# Fitting a nanobody to a glutaredoxin domain

A site that mixes hydrocarbon side chains, acidic groups and exposed backbone poses a chemical problem: a binder must cover the nonpolar parts while replacing the hydrogen bonds that the polar parts would otherwise make with water. Our target, a glutaredoxin domain-containing protein from unclassified Candidatus Saccharibacteria, presents such a site to a nanobody of 125 residues.

Target sequence: MAKDITIYTTNTCAYCVMVKKWLTAKGKPYQEVNLDETPERAEEAYKISGQLAVPVTVVTKDDDQKEVIIGYNLAKLAPAVS

Starting nanobody: QVQLQESGGGLVQAGGSLRLSCAASGHTSSIKTMGWFRQAPGKEREFVGAILLSSGLTSYADSVKDRFTISRDNAKNTVYLEMNNLKPEDTAVYYCAASSSAMVMHLAPEGWDYWGQGTQVTVSS

Here is the predicted structure of the unmutated complex.
Amino acid sequence: MAKDITIYTTNTCAYCVMVKKWLTAKGKPYQEVNLDETPERAEEAYKISGQLAVPVTVVTKDDDQKEVIIGYNLAKLAPAVS
Amino acid sequence: QVQLQESGGGLVQAGGSLRLSCAASGHTSSIKTMGWFRQAPGKEREFVGAILLSSGLTSYADSVKDRFTISRDNAKNTVYLEMNNLKPEDTAVYYCAASSSAMVMHLAPEGWDYWGQGTQVTVSS
């Protein structure tokens, strides 16, 4: 079961908008880290994903295990947040 | 308001090396990420690699990861693509790209704000 959801985004990222809309439709609250507002946190996102790409969705489970989903990938997102 | 100019393309034998440069001019203080794409005839433009200018962190396509290196010289507003162990499959027009964001959407061409005109790299057998 998902305890926390964080999504790393930029202002011009259409896939980021799609992930946020999908999470909202599923009733899953999330925290957003907008890398245009806080560009210094890009290193944080890079350490998590190994890439210079957004969106990056980090789902922390009740047992504190984390799942990292890169891009608009509902096949991974749906199981992660359920 | 940002112009990108590639240089260093040419003809090289298979197994050889080549270094491309991309010089940025204009409102360069707004650029946070630069990268390289390539397009072979009849194919889609594909991601090669990117560098975050503030830190030097890099990301590469799997097809080039052990052979290509991106570096930067922030004082000259220039990034480099060092290509080693070149193969005929690397033959393409290479494009420099830049983004005002520290990361880009899915490393796809649509996520980049500025583009160079391209430089031809031809690898002969």

All structures and outcomes here are computed rather than measured, and real binding may differ. Numbering runs sequentially along each chain, without an antibody numbering scheme. Each design is made from, and compared with, the best so far, called the incumbent.

## CDR3 and the surface around the target's cysteines

The first design combines S100H and M105L in the binder's CDR3 loop. S100 has no stable partner, while M105 rests against target C13, A14 and Y15, where a helix begins. Against the starting nanobody, the pair is predicted to make a poorer binder. No reliable bound arrangement emerges, so contacts cannot explain the loss, and the start remains the incumbent.

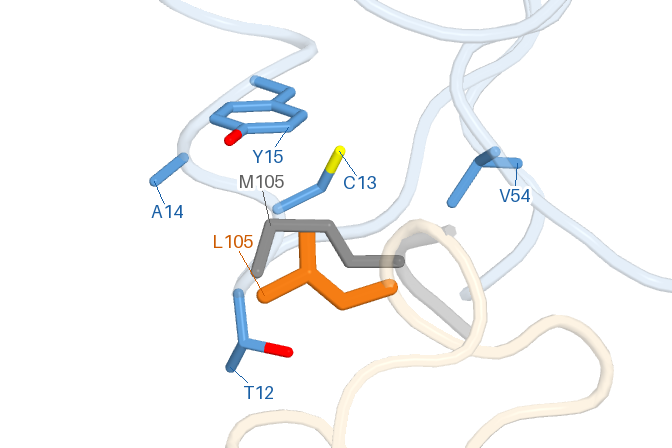
M105L beside target C13, A14 and Y15, with the old side chain gray, the new one orange and target residues blue. Here and below, any dashes link polar atoms that lie close in one sampled model; the discussion ignores those that don't recur across predictions.

Next come L52E in CDR2 and S101A in CDR3. Binder L52 touches the target's own L52, and binder S101 contacts target T10 and hydrogen-bonds to target D36. The change greatly hurts predicted binding and is dropped. The modelled complex is uncertain, though either placing a charge beside a leucine or removing a bonded hydroxyl could be costly.

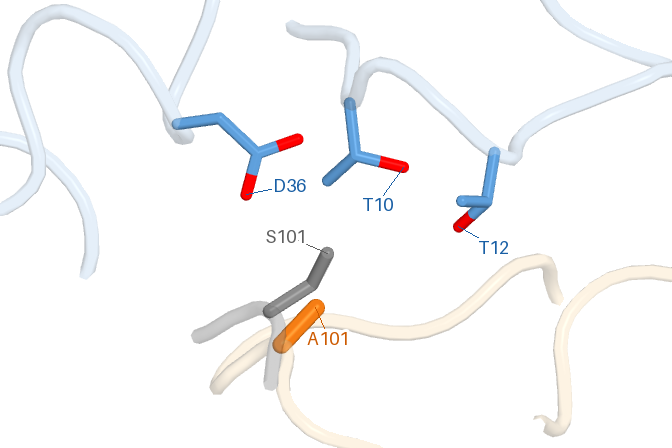
S101A with target T10, T12 and D36.

A102V and M105E both alter CDR3. A102 only grazes target P39, A42 and L52, while M105 lies on target C13, A14 and Y15. Taken together, the substitutions appear to favor binding in the model, and this design becomes the incumbent.

V102 settles against target L35, P39 and A42, although binder K32 loses its contact with that proline. E105 still touches target C13 and Y15 and now hydrogen-bonds to the backbone of target A14 and Y15. The first turn of a helix has unpaired NH groups, which plausibly suit a carboxylate. Better filling at binder position 102 may also contribute.

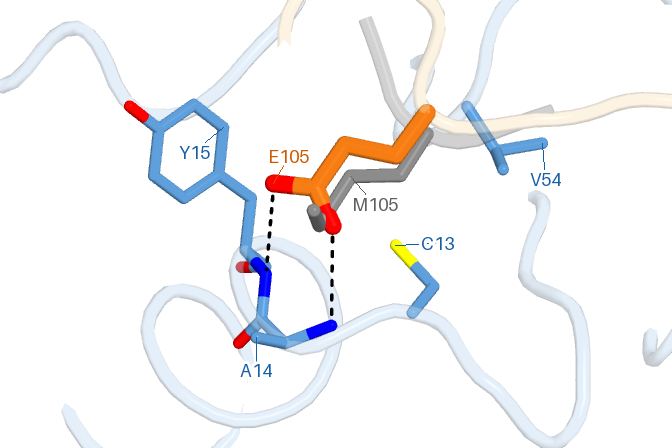
M105E with target C13, A14, Y15 and V54.

The following design pairs S55L in CDR2 with A108R in CDR3. S55 scarcely reaches target E43, and A108 makes no consistent contact. If the binder takes on both, its engagement is expected to be enhanced, and both are carried forward. L55 lies against target E43, while R108 touches target A14 and hydrogen-bonds to the backbone of target T12. The longer side chains probably extend the edges of the interface.

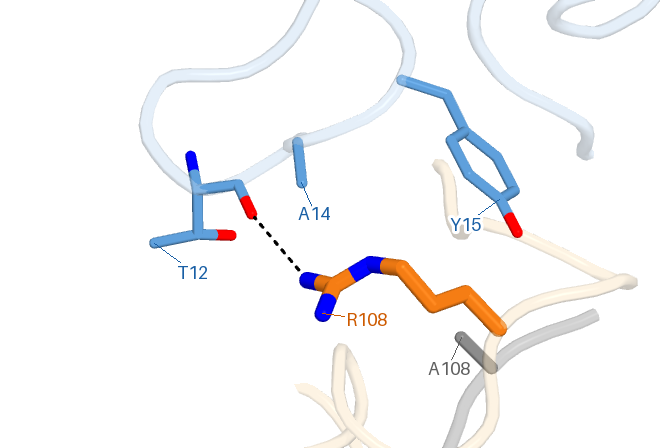
A108R with target T12, A14 and Y15.

## The target's helices and the loop beside them

L57F in CDR2 comes with V104P in CDR3. L57 contacts target Y46, and the backbone of V104 hydrogen-bonds to the backbones of target L52 and V54. Set against the incumbent, this variant is predicted to be a much weaker binder and is discarded. F57 reaches target E43 as well as Y46, but binder L55 loses its E43 contact. P104 keeps the bond to target V54 and loses the one to target L52. Proline has no backbone NH to donate, a likely part of the penalty.

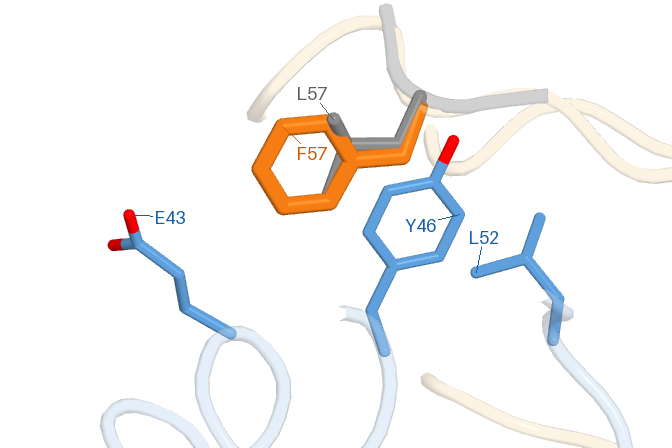
L57F with target E43, Y46 and L52.

L57F is also tried with E105L. L57 sits against target Y46, while E105 touches target C13 and Y15 and bonds to the backbone of target A14 and Y15. The pair is predicted to leave a far poorer binder, so the incumbent stays. F57 again contacts target E43 and Y46. L105 keeps the packing but cannot form the side-chain hydrogen bonds, which suggests that they matter. Since this design and the previous one share L57F, however, the phenylalanine could be at fault in both.

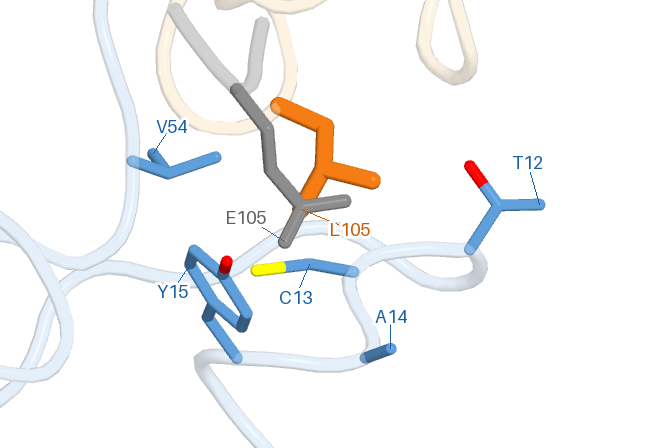
E105L with target C13, A14 and Y15.

Now consider V102P with H106L. V102 meets target L35, P39 and A42. In the incumbent, H106 hydrogen-bonds to target Q51 and lies against that residue and target A53. The change greatly helps predicted binding, giving a new incumbent.

P102 keeps the valine's partners, and L106 rests on target L52 and A53. Binder E105 gains contact with target V54, while binder M103 loses target Y46. Proline may stiffen CDR3 in a suitable shape, and leucine may match the nonpolar stretch of target loop better than histidine does. Their contributions cannot be separated.

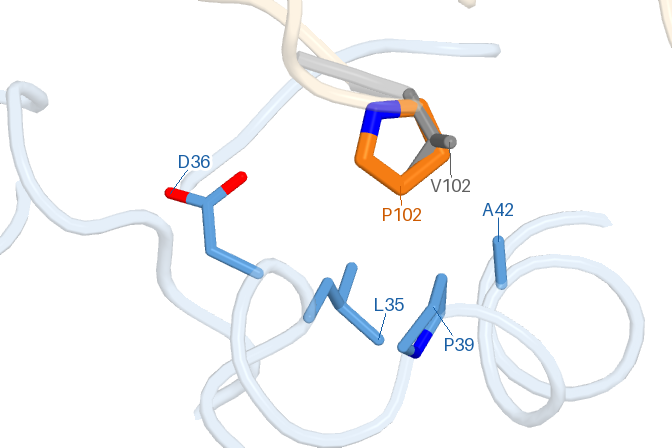
V102P with target L35, P39 and A42.

Another design makes M103F and R108L. M103 occupies a nonpolar pocket formed by target L35, A42, A45, L52, A53 and V54, and R108 now leans on target Y15. Together, the substitutions appear roughly neutral for computed binding, and the incumbent is retained. F103 adds target Y46 and Q51 to the methionine's partners, whereas L108 finds no lasting contact. Elsewhere, binder L106 gains a backbone bond to target V54 and binder P102 loses target P39. Gains and losses may cancel.

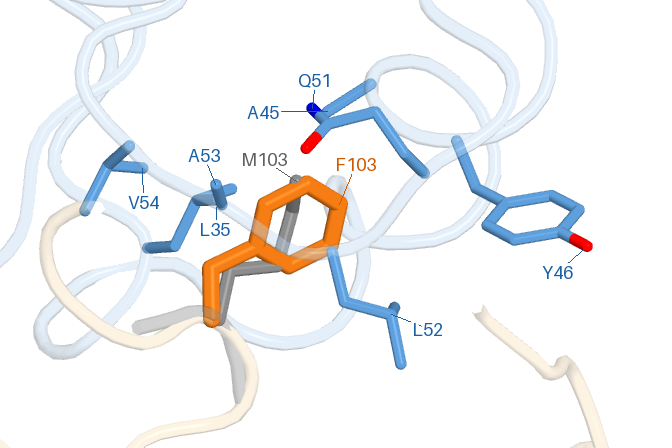
M103F with target L35, A45, Y46, L52 and V54.

## Where CDR2 and CDR3 share the target loop

T58G and L106S alter one position in each binder loop. T58 hydrogen-bonds through its backbone to target Y46, and L106 covers target L52 and A53. With these substitutions, engagement is expected to be impaired, and neither is kept. G58 preserves its bond. S106 touches target Y15 and makes a backbone bond to target V54, while binder L107 takes over the leucine's former partners. Binder S59 loses its bond to the target L52 backbone. That loss, a smaller side chain at 106 or glycine's flexibility could outweigh the gains.

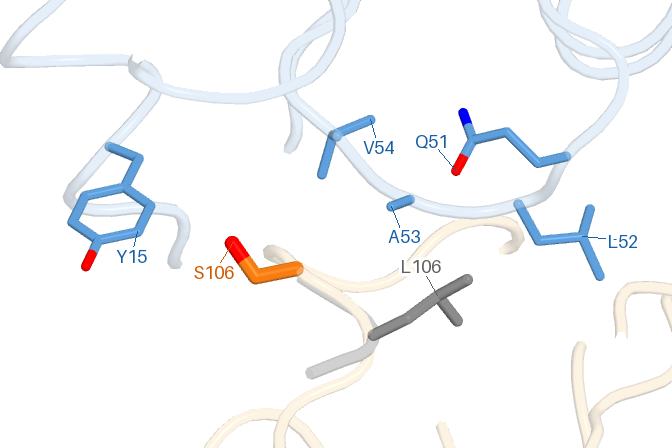
L106S with target Y15, L52, A53 and V54.

S59T and S101L replace two binder serines. S59 touches target L52 and bonds to its backbone, while S101 touches target T10 and bonds to target D36. This variant is modelled as a much weaker binder than the incumbent and is set aside. T59 keeps its bond and adds contact with target Q51. L101 meets target T10 and D36 without a hydrogen bond, and binder P102 and E105 lose some packing. Covering a carboxylate with hydrocarbon is a plausible cost, consistent with the earlier design containing S101A.

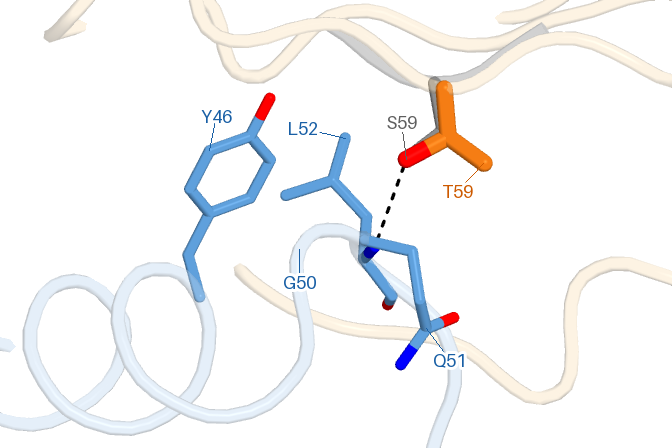
S59T with target Y46, G50, Q51 and L52.

M103I and V104L change neighbors in CDR3. M103 fills the pocket between target L35, A42, A45 and target loop residues 52 to 54, and V104 pairs with the backbone of target L52 and V54. The substitutions are predicted to leave a far poorer binder, and the incumbent stands. The model cannot place this nanobody reliably. Isoleucine branches close to the backbone and might fit the pocket less easily than methionine or phenylalanine, but no contacts confirm this.

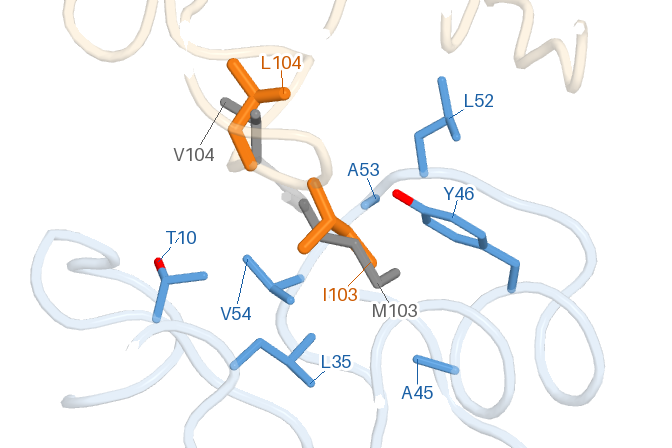
M103I and V104L with target L35, A45, L52, A53 and V54.

S59E is combined with E105G. S59 contacts target L52 and bonds to its backbone. E105 touches target C13, Y15 and V54 and bonds to the backbone of target A14 and Y15. The change severely hurts predicted binding and is not adopted. E59 retains the bond to target L52 and also touches target Q51, but G105 merely brushes target C13 and V54. As with E105L, losing the bonds at the helix start is a likely cause, though the accompanying substitution may contribute.

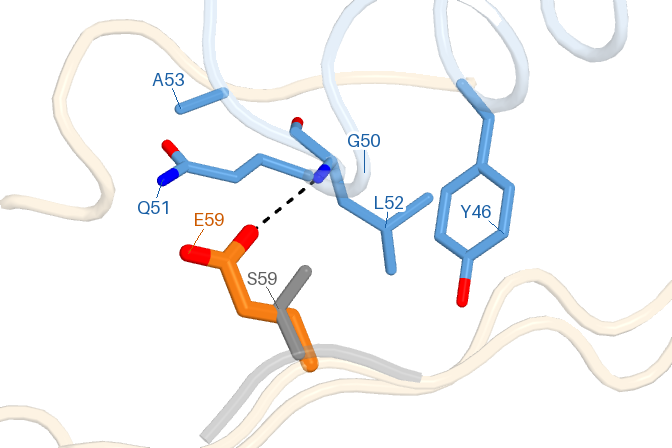
S59E with target Y46, Q51, L52 and A53.

V104L is next paired with R108G. V104 makes backbone bonds to target L52 and V54, and R108 contacts target Y15. Taken together, they appear to disfavor binding in the model, so the incumbent is unchanged. L104 preserves the backbone pairing, but G108 has no regular partner, binder E105 loses target V54 and binder L106 loses target L52. Reduced packing or a looser CDR3 may account for the decline.

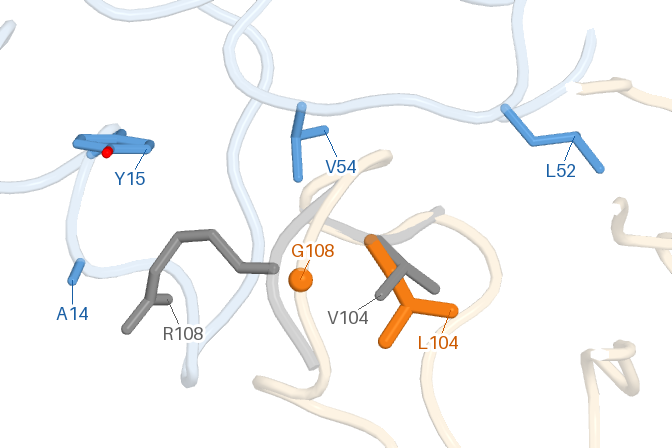
V104L and R108G with target A14, Y15, L52 and V54.

S59R and P102Y both introduce larger side chains. S59 bonds to the target L52 backbone, and P102 sits against target L35, P39 and A42. If the binder takes on this pair, its engagement is predicted to be sharply impaired, and the pair is dropped. There is no dependable model of the complex, so crowding at either position is only a conjecture.

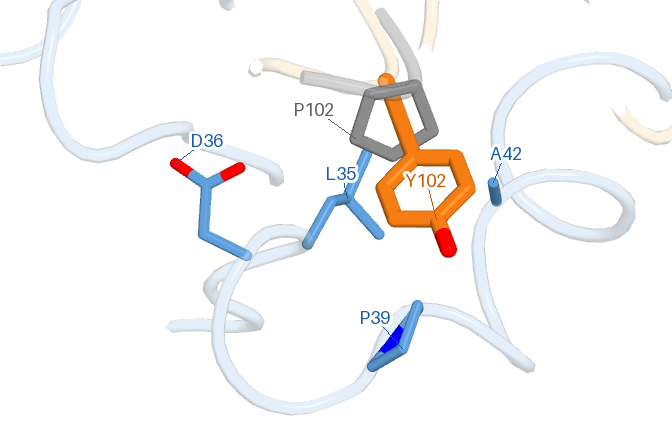
P102Y with target L35, D36, P39 and A42.

S59L and L106I alter residues that share a partner. S59 touches and hydrogen-bonds to target L52, while L106 contacts target L52 and A53. Set against the incumbent, the variant is computed to be a much weaker binder and is rejected. Its placement is too uncertain to interpret, although leucine at 59 cannot supply a side-chain hydrogen bond.

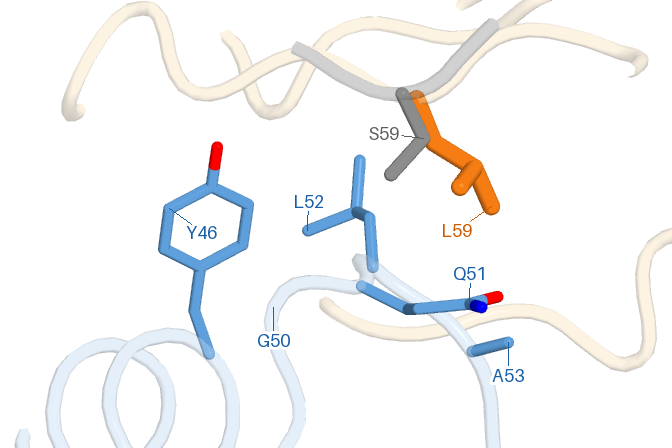
S59L with target Y46, Q51, L52 and A53.

L106I is also combined with L52S. Binder L52 touches target L52, and binder L106 touches target L52 and A53. These substitutions are predicted to leave a poorer binder, and the incumbent holds. Binder S52 hardly reaches the target leucine, and I106 retains only target A53. Both changes withdraw hydrocarbon from target L52, which probably explains the loss.

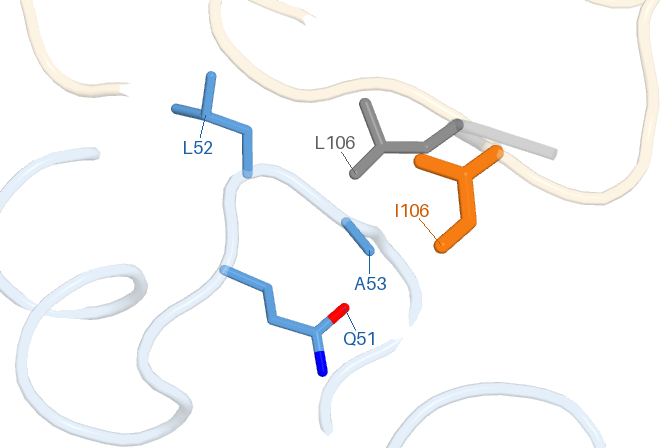
L106I with target Q51, L52 and A53.

## The interface as a whole

The best design overall is the incumbent established by V102P and H106L. Relative to the start, it carries S55L, A102P, M105E, H106L and A108R. It is predicted to bind far better than the starting nanobody, and its interface is modelled with confidence.

Final nanobody: QVQLQESGGGLVQAGGSLRLSCAASGHTSSIKTMGWFRQAPGKEREFVGAILLSLGLTSYADSVKDRFTISRDNAKNTVYLEMNNLKPEDTAVYYCAASSSPMVELLRPEGWDYWGQGTQVTVSS

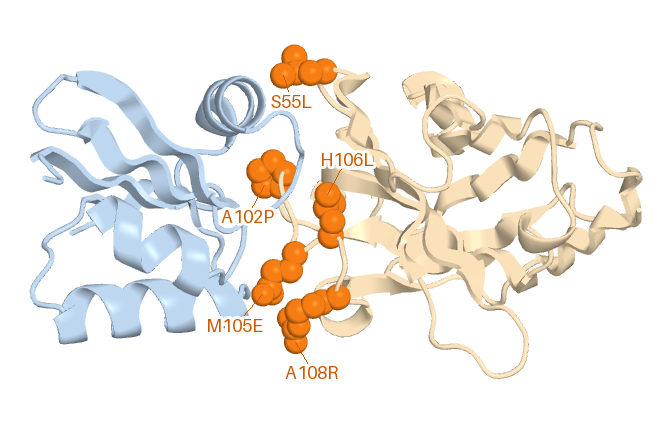
The whole final complex, with the target pale blue, the binder pale orange and side chains that differ from the start as orange spheres.

The predictions favor a CDR3 that joins nonpolar packing to well-placed hydrogen bonds. Binder position 101 suits a small hydroxyl group facing target D36, and 102 a compact nonpolar residue such as proline. Methionine at 103 fills the central pocket, where phenylalanine also seems tolerated. Valine at 104 leaves its backbone free to pair with the target loop, glutamate at 105 caps the helix at target A14 and Y15, and leucine at 106 covers target L52 and A53.

Around this core, the favored binder has leucines at 52, 55 and 57 against target L52, E43 and Y46 respectively, serine at 59 bonded to the target loop, and arginine at 108 beside target Y15.

Because every substitution comes with a partner, preferences at single positions remain inferences. Within that limit, the predictions favor keeping binder S59, S101 and E105, and avoiding polar residues at binder position 52, phenylalanine at 57, tyrosine at 102, isoleucine at 103, proline or leucine at 104, and serine or isoleucine at 106.